The target is a bacterial DUF433 domain-containing protein. Its binding site is mostly helical, with contributions from strands and loops, and it mixes numerous arginines with patches of nonpolar side chains.

Target sequence: MTLIIVAESAPLQANEDGVILVGKTRVTLDTVVAVFHQGATAEEITYRYPSLNLADVYATIAFYLKHQSEVDAYLQKRRQQSQEIRKMNQGRFDPQGLRDRLLSRRTEQEVC

The starting design, a 78-residue minibinder with four helices: SREALFDKIEQRIDDADNDPYALYNIIEIFFAQLGLDSLSPSVREKIEEKMEEAEKAKLEEKYKIYYEILEILLDVLQ

Predicted starting complex, target first:
């Protein structure tokens, strides 16, 4: 059997919200790129998000590196959407508030 | 364990930008670690109804609904 070399599409699909998801998961392109910029390897990203297929993570990173301008523009739009959502919720549903509540419950259990 | 659950949740909060899909990924950790069987039937039904509602909602409403689900799950942790 001869190895056949074909072009493969990146495992990225926009949903009805216009949000690009990786593979058949609910993990976003935003998340993979953000964790990649933190210095994580594809293997570390897959460990953090076990629903991801390792090959899909590598393909996503490769797509990002080849299309940085387009992906950066998309991610900028996504950041604007997130800021609008934060304003609509008046700050009470932000990640920092959620983190503080989680840490409070963890600390209360440990202290008591 | 409860400690491992909190570590995984904290990691996802740190990884995510402030959007509903980040909250969904945190909810998924609760489901994987706690199991839906550990919830009372009324709590499970309420969460399932909210999950279905969130799937149909626009992004801003999705965020609100997923956050409400997380509040319910945090209360279960005691």
């Amino acid at each position: 059997m001869t190895l056949i070399i074909v072009a493969e599409s990146a495992p990225l699909q926009a949903n009805e919200d216009g949000v690009i998801l990786v593979g058949k998961t609910r993990v976003t392109l935003d998340t993979v790129v953000a964790v990649f910029h933190q210095g994580a390897t594809a293997e570390e990203i897959t460990y953090r998000y076990p629903s991801l297929n390792l090959a899909d993570v590598y393909a996503t990173i490769a797509f990002y590196l080849k299309h940085q301008s387009e992906v950066d523009a998309y991610l900028q739009k996504r950041r604007q959407q997130s800021q609008e959502i934060r304003k609509m919720n008046q700050g009470r549903f932000d990640p920092q508030g959620l983190r503080d509540r989680l840490l409070s419950r963890r600390t209360e259990q440990e202290v008591c | 364990s409860r400690e491992a659950l909190f570590d995984k949740i904290e990691q996802r909060i740190d990884d995510a930008d402030n959007d509903p899909y980040a909250l969904y990924n945190i909810i998924e950790i609760f489901f994987a670690q706690l199991g839906l069987d550990s919830l009372s039937p009324s709590v499970r039904e309420k969460i399932e109804e909210k999950m279905e509602e969130a799937e149909k909602a626009k992004l801003e409403e999705k965020y609100k609904i997923y956050y409400e689900i997380l509040e319910i799950l945090l209360d279960v942790l005691q």

All structures and binding effects here are computed estimates that only experiments could confirm. Each round mutates the running best; mutated residues always belong to the binder, and the residues they touch belong to the target.

## Round 1: Swapping isomers

Ile9 rests on target Leu102, and Leu59 on target Asp17, Val19 and Ile85. What happens with Ile9 to Leu and Leu59 to Ile?

Prediction: The variant is predicted to bind more weakly. No reliable pose emerges to explain why.

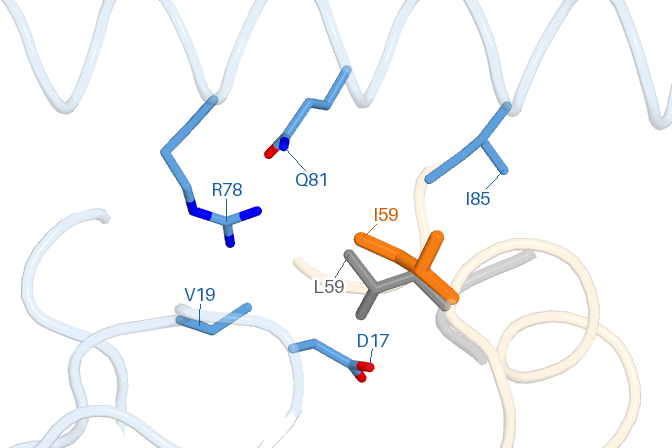
Leu59 to Ile, with the old side chain gray, the new one orange, and target residues, including Asp17, Val19 and Ile85, blue. Each close-up shows one of several predicted models, with close polar atoms joined by dashes; the description keeps to bonds found in a majority of the models.

## Round 2: Acid to amide

Asp15, in helix 1, forms a salt bridge with target Arg48 and a hydrogen bond with Tyr49. How does Asp15 to Asn fare?

Prediction: This design is predicted to bind more tightly and becomes the running best. The asparagine only grazes target Gln38, but binder Ala16, Asp17 and Tyr67 gain contacts, so a local resettling may outweigh the lost bridge.

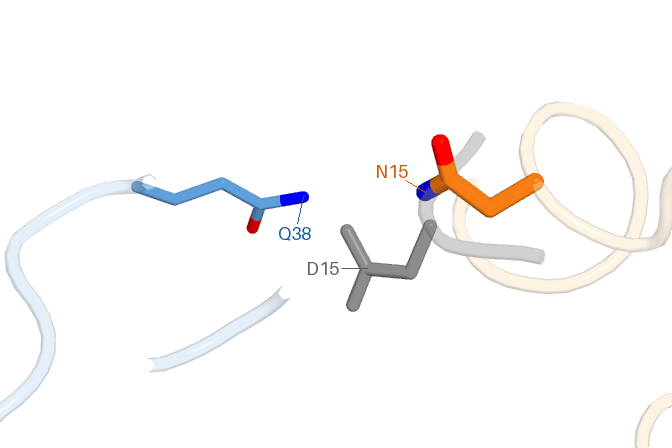
Asp15 to Asn near target Gln38, with the old binder laid onto the new pose.

## Round 3: Removing charges

Arg2 hydrogen-bonds to target Gln109, while Glu10 and Asp75 pair with Arg99 and Arg101, respectively. What follows from Arg2 to Ala, Glu10 to Gln and Asp75 to Gln?

Prediction: Weaker binding is predicted. Ala2 hardly reaches Gln109 and both salt bridges vanish, suggesting that this arginine-rich target helix prefers acidic partners.

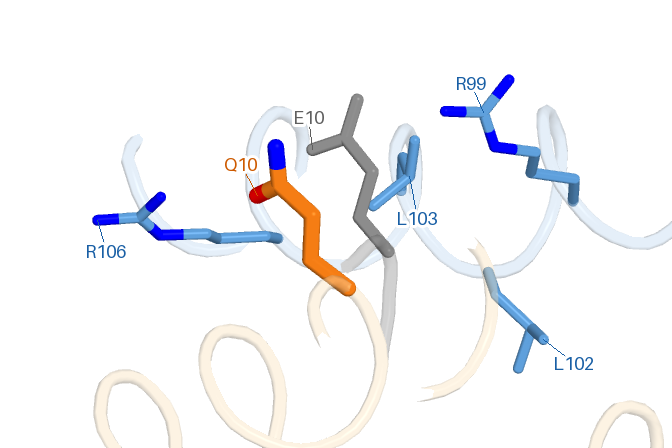
Glu10 to Gln beside target Arg99, Leu103 and Arg106.

## Round 4: Two leucines

Leu23 brushes target Leu98, and Leu59 lies against target Asp17 and Val19. What do Leu23 to Met and Leu59 to Ile do?

Prediction: The design is predicted to bind more weakly. Met23 settles against Leu98, while Ile59 trades Val19 for Gln81 and Ile85. Binder Glu10 also loses its Arg99 bridge, which may contribute.

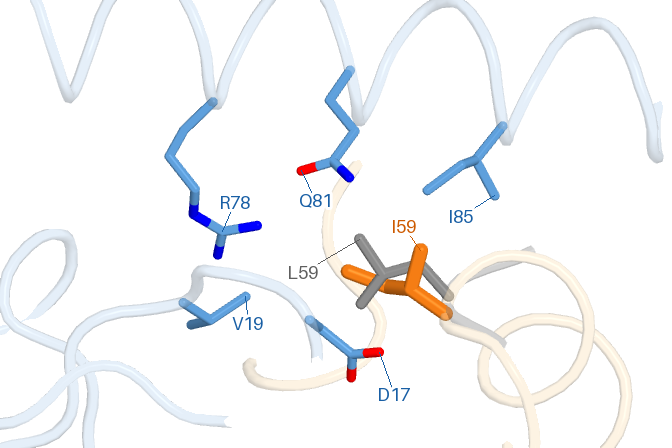
Leu59 to Ile among target Asp17, Val19, Gln81 and Ile85.

## Round 5: A glycine and two bases

Loop residue Asn18 touches target Ser82, Ile85 and Arg86; Glu45 has no steady partner; Tyr67 meets Phe93, Asp94 and Leu98. What comes of Asn18 to Gly, Glu45 to Lys and Tyr67 to Arg?

Prediction: Tighter binding is predicted, and all three mutations carry forward. Gly18 hydrogen-bonds to Ser82 through its backbone, and Arg67 keeps tyrosine's bond to the Asp94 backbone despite lying near Arg101. Glycine may help the loop fit, but no mutation can be credited alone.

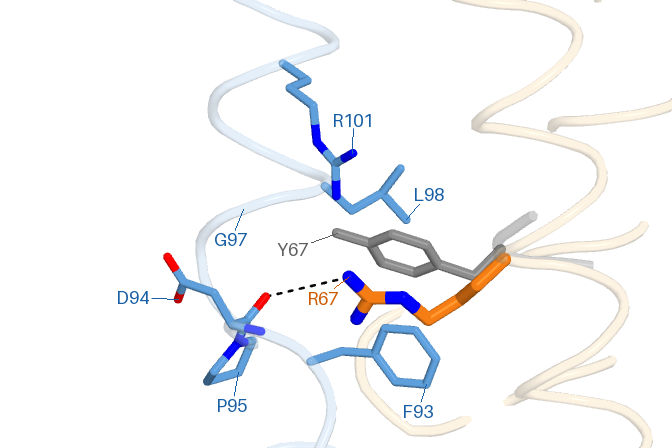
Tyr67 to Arg near target Phe93, Asp94, Leu98 and Arg101.

## Round 6: Proline in a helix

Ile13 contacts target Arg99 and Leu102, Glu55 pairs with Arg26, and Leu74 touches Leu102 and Arg105. What about Ile13 to Met, Glu55 to Arg and Leu74 to Pro?

Prediction: The variant is predicted to bind about as tightly, so the running best stays. The Arg26 bridge goes, but Met13 and Pro74 still nestle against the target. Proline may be tolerated because helix 4 is nearly at its end.

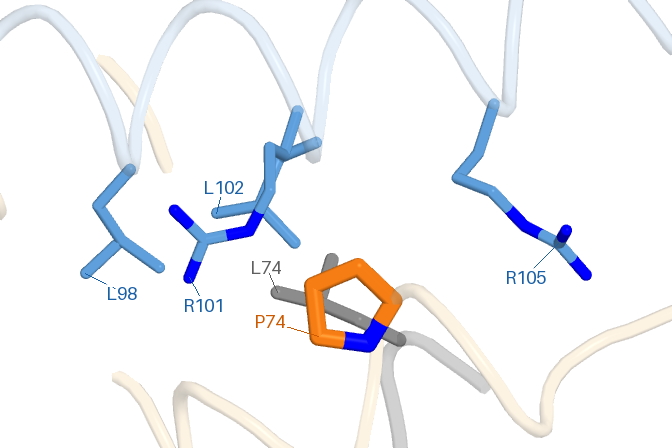
Leu74 to Pro beside target Arg101, Leu102 and Arg105.

## Round 7: Polar replacements

Leu59 touches target Asp17, Val19 and Gln81; Leu74 meets Leu102 and Arg105; Gln78 grazes Arg105. How do Leu59 to Ser, Leu74 to Asp and Gln78 to Tyr fare?

Prediction: This design is predicted to bind much more weakly. Asp74 bridges to Arg101 and Arg105, and Tyr78 leans on Arg105, but Ser59 makes little contact and binder Tyr21 and Lys62 lose their bonds to target Asp17. The new charge pairs apparently cannot repay those losses.

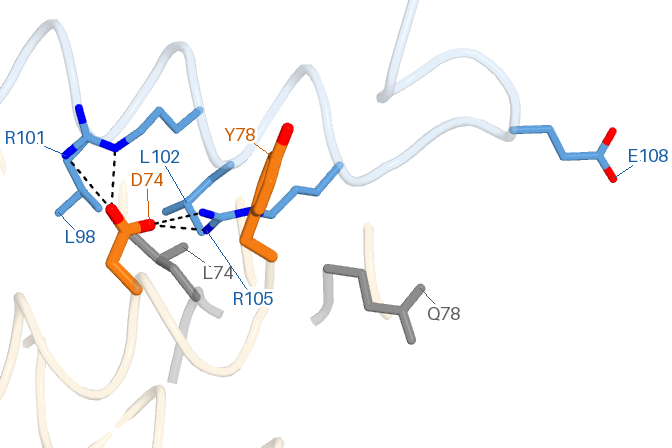
Leu74 to Asp and Gln78 to Tyr near target Leu98, Arg101 and Arg105.

## Round 8: Two tyrosines and an acid

Tyr21 hydrogen-bonds to target Asn15 and Asp17 and covers Val19, Leu21 and Thr28. Binder Glu55 pairs with Arg26, and Tyr63 touches Ile85 and Asn89. What follows from Tyr21 to Leu, Glu55 to His and Tyr63 to Leu?

Prediction: Far weaker binding is predicted, with no dependable pose. Leucine lacks tyrosine's broad ring and hydroxyl, a plausible cause.

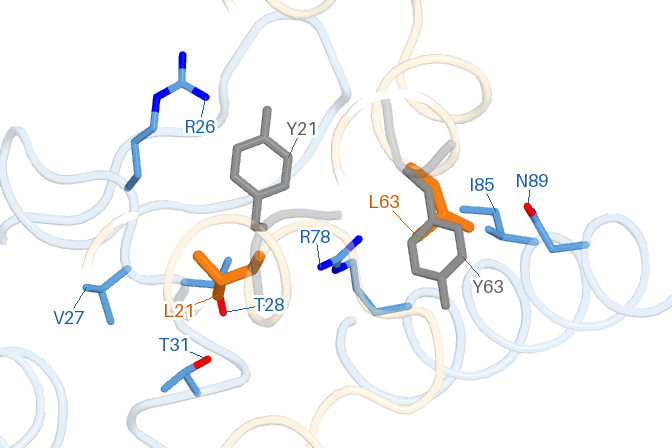
Tyr21 to Leu and Tyr63 to Leu, laid onto the earlier pose, near target Thr28, Ile85 and Asn89.

## Round 9: Two glutamates

Binder Asp17 rests on target Arg86, while Ser42 has no stable contact. What do Asp17 to Glu and Ser42 to Glu bring?

Prediction: The variant is predicted to bind much more weakly. The pose shifts, Glu17 only skims Ser82, Gln83 and Arg86, and binder Phe6 leaves Arg105 and Arg106. The contacts do not reveal which mutation drives this.

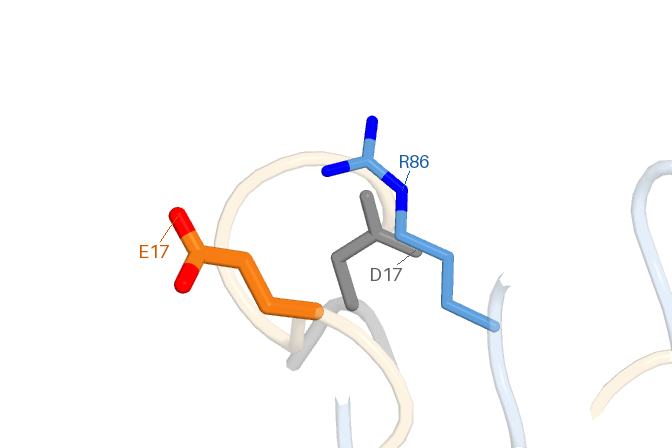
Asp17 to Glu beside target Arg86.

## Round 10: The chain ends

Arg2 pairs with target Glu108 and touches Gln109; Ser1 and Leu77 lack steady partners. What happens with Ser1 to Val, Arg2 to Ile and Leu77 to Phe?

Prediction: Predicted binding is far weaker. Val1 and Phe77 find no partners, and Ile2 keeps only Gln109. Binder Asp7 and Glu10 also release Arg106, so lost salt bridges are a likely cause.

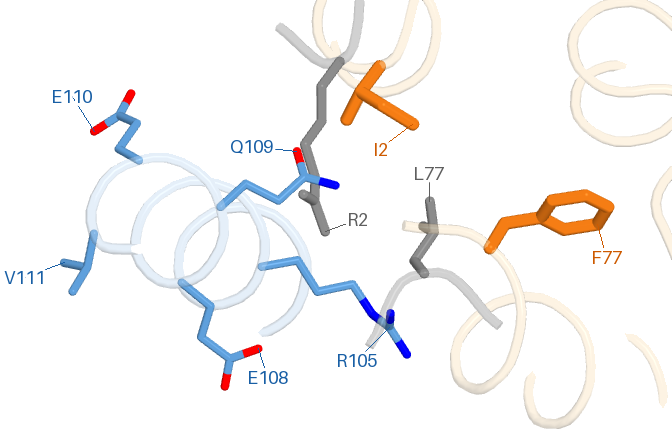
Arg2 to Ile and Leu77 to Phe near target Arg105, Glu108 and Gln109.

## Round 11: A ring out, a ring in

Phe6 lies against target Arg105 and Arg106, and Lys62 pairs with target Asp17. How about Phe6 to Leu and Lys62 to His?

Prediction: The design is predicted to bind much more weakly, and its placement is uncertain. Possibly leucine cannot replace a flat ring against arginines, and mostly neutral histidine cannot sustain the salt bridge.

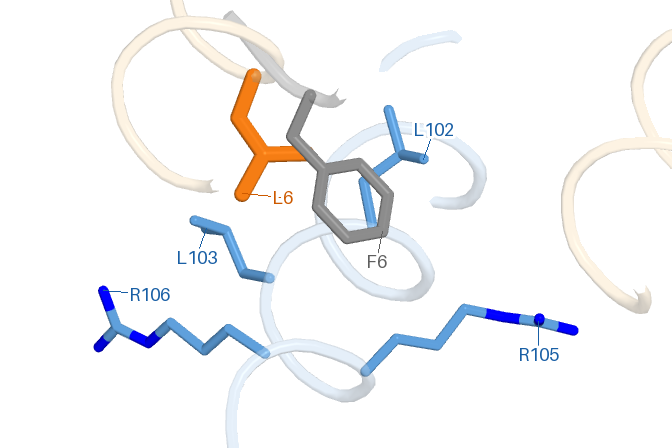
Phe6 to Leu with target Leu102, Leu103, Arg105 and Arg106.

## Round 12: One base for another

Arg12 hydrogen-bonds to the backbone of target Arg48 and presses against Arg48 and Tyr49. What does Arg12 to Lys do?

Prediction: With this single mutation, the binder is predicted to bind far more weakly. Lys12 holds no steady contact and the pose shifts. Since the charge is unchanged, arginine's reach and flat guanidinium group probably matter.

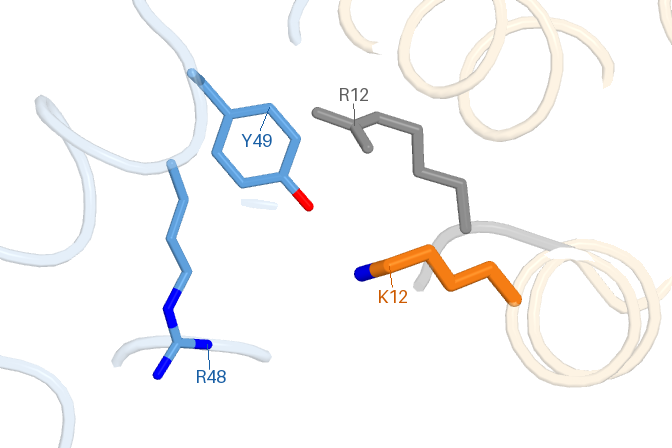
Arg12 to Lys beside target Arg48 and Tyr49.

## Round 13: Arginine in the loop

Gly18 bonds through its backbone to target Ser82, while Leu34 has no lasting contact. What comes of Gly18 to Arg and Leu34 to Val?

Prediction: Much weaker binding is predicted. Arg18 lies against Ser82 and the similarly charged Arg86. Crowding and repulsion may be responsible, though Val34 could also disturb the binder's fold.

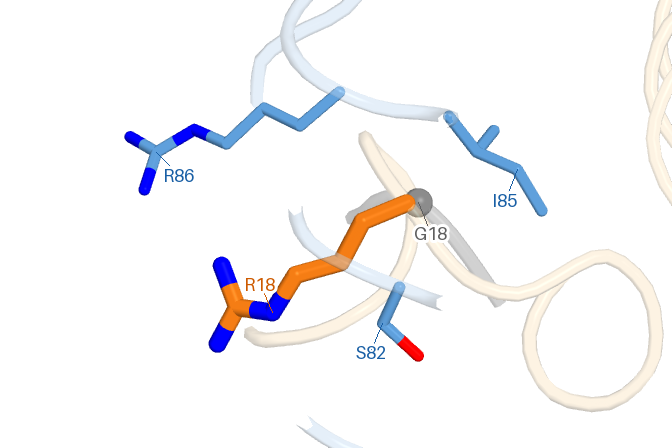
Gly18 to Arg near target Ser82, Ile85 and Arg86.

## Round 14: Redistributing charge

Glu55 and Glu71 pair with target Arg26 and Arg101, respectively, and Arg67 contacts Asp94 and Leu98. What follows from Glu55 to Arg, Arg67 to Thr and Glu71 to Gln?

Prediction: The variant is predicted to bind more weakly. Thr67 touches Phe93, but both bridges and the Asp94 bond disappear. Because Arg55 is tolerated in round 6, the other two mutations seem likelier causes.

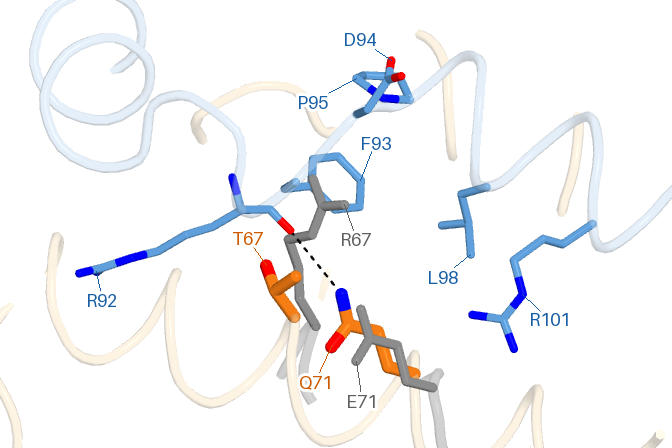
Arg67 to Thr and Glu71 to Gln near target Phe93, Asp94 and Arg101.

## Round 15: More nonpolar surface

Arg12 meets target Arg48 and Tyr49; Leu59 touches target Asp17, Val19 and Gln81; Arg67 contacts Asp94 and Leu98. How do Arg12 to Leu, Leu59 to Ile and Arg67 to Phe fare?

Prediction: Binding is predicted to weaken. Phe67 spreads over the Phe93 loop and Leu12 keeps Tyr49, but Ile59 leaves Val19. The added packing may not replace the two arginines' hydrogen bonds to the target backbone.

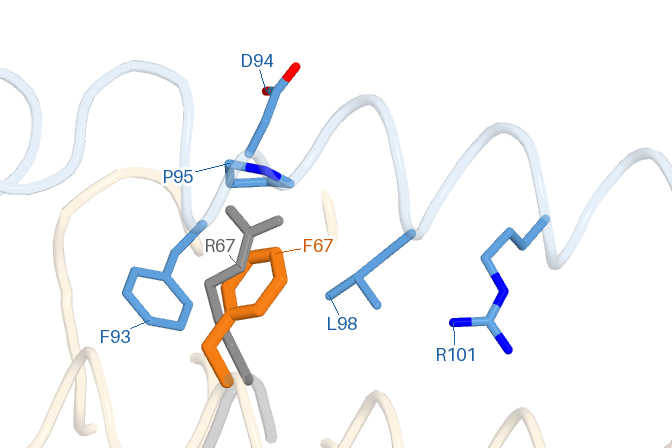
Arg67 to Phe beside target Phe93, Asp94, Pro95 and Leu98.

## Round 16: Along helix 4

Tyr63 touches target Ile85 and Asn89, Tyr66 hydrogen-bonds to Arg26, and Leu77 has no steady partner. What about Tyr63 to Glu, Tyr66 to Ala and Leu77 to Met?

Prediction: Predicted binding is about the same, and the running best stays. Ala66 loses Arg26, but Glu63 bonds to Asn89 and Met77 engages Arg105, perhaps compensating. This tolerance hints that Tyr21 is the costlier loss in round 8.

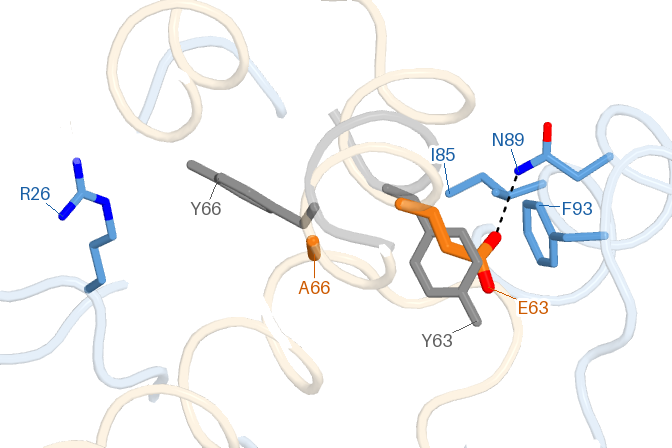
Tyr63 to Glu and Tyr66 to Ala near target Arg26, Asn89 and Phe93.

## Round 17: One longer, one shorter

Binder Asp17 rests on target Arg86, while Ala22, in helix 2, makes no stable contact. What do Asp17 to Glu and Ala22 to Gly bring?

Prediction: This design is predicted to bind much more tightly and becomes the running best. Glu17 forms a salt bridge with Arg86, touches Leu98 and hydrogen-bonds to the Arg99 backbone. Its extra reach probably helps, but given round 9, the benefit seems to depend on having Gly22 or keeping Ser42.

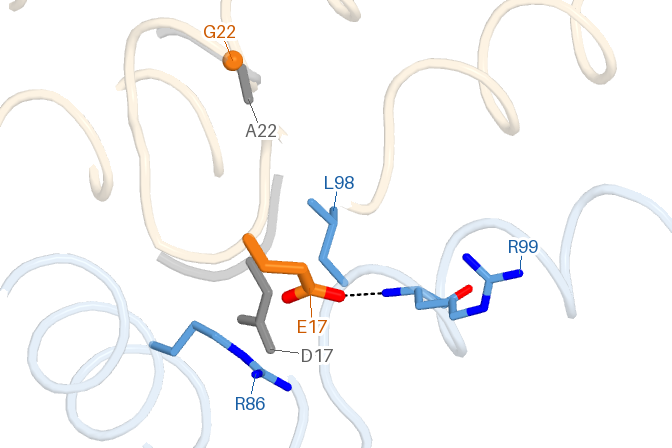
Asp17 to Glu and Ala22 to Gly near target Arg86, Leu98 and Arg99.

## Round 18: Restoring starting residues

Binder Asn15 touches target Thr31, and Gly18 bonds to Ser82. What happens with Asn15 to Asp and Gly18 to Asn?

Prediction: The variant is predicted to bind far more weakly. Asp15 keeps Thr31 and Asn18 lies against Ser82 and Arg86, while binder Glu17 loses its Arg86 bridge. A side chain at position 18 may obstruct that pairing.

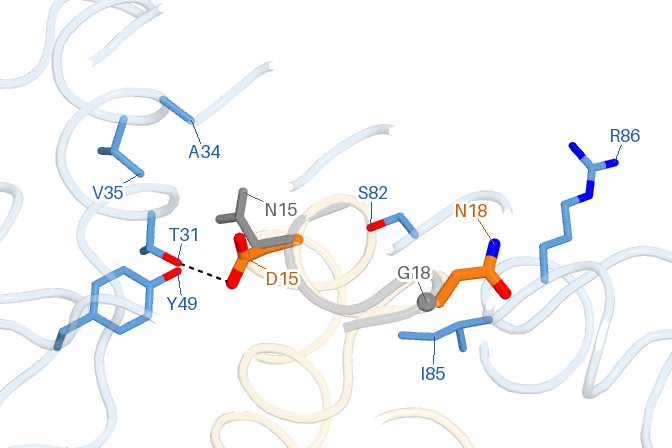
Gly18 to Asn and Asn15 to Asp near target Thr31, Ser82 and Arg86.

## What this target wants

The best design overall comes from round 17: SREALFDKIEQRIDNAEGDPYGLYNIIEIFFAQLGLDSLSPSVRKKIEEKMEEAEKAKLEEKYKIYREILEILLDVLQ

It carries Asp15 to Asn, Asp17 to Glu, Asn18 to Gly, Ala22 to Gly, Glu45 to Lys and Tyr67 to Arg, and is predicted to bind much more tightly than the start.

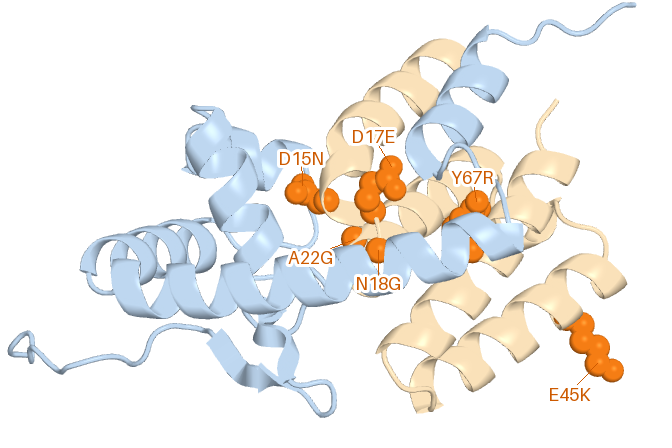
The final complex, with the target pale blue, the binder pale orange, and side chains that differ from the start as orange spheres.

The predictions favor acids at binder positions 7, 10, 14 and 71, facing target Arg99, Arg101 and Arg106, with nonpolar Phe6, Ile9 and Ile13 along the same target helix. Around target Asp17 and Val19, they favor keeping binder Tyr21, Leu59 and Lys62. Single mutations support arginine at 12 and neutral asparagine at 15, while Glu17, Gly18 and Gly22 are supported only in combinations. Binder positions 55, 63 and 66 appear more forgiving.

The predictions discourage lysine at 12, larger side chains at 18, isoleucine or serine at 59, and stripping several salt bridges at once, although only the first is tested in isolation.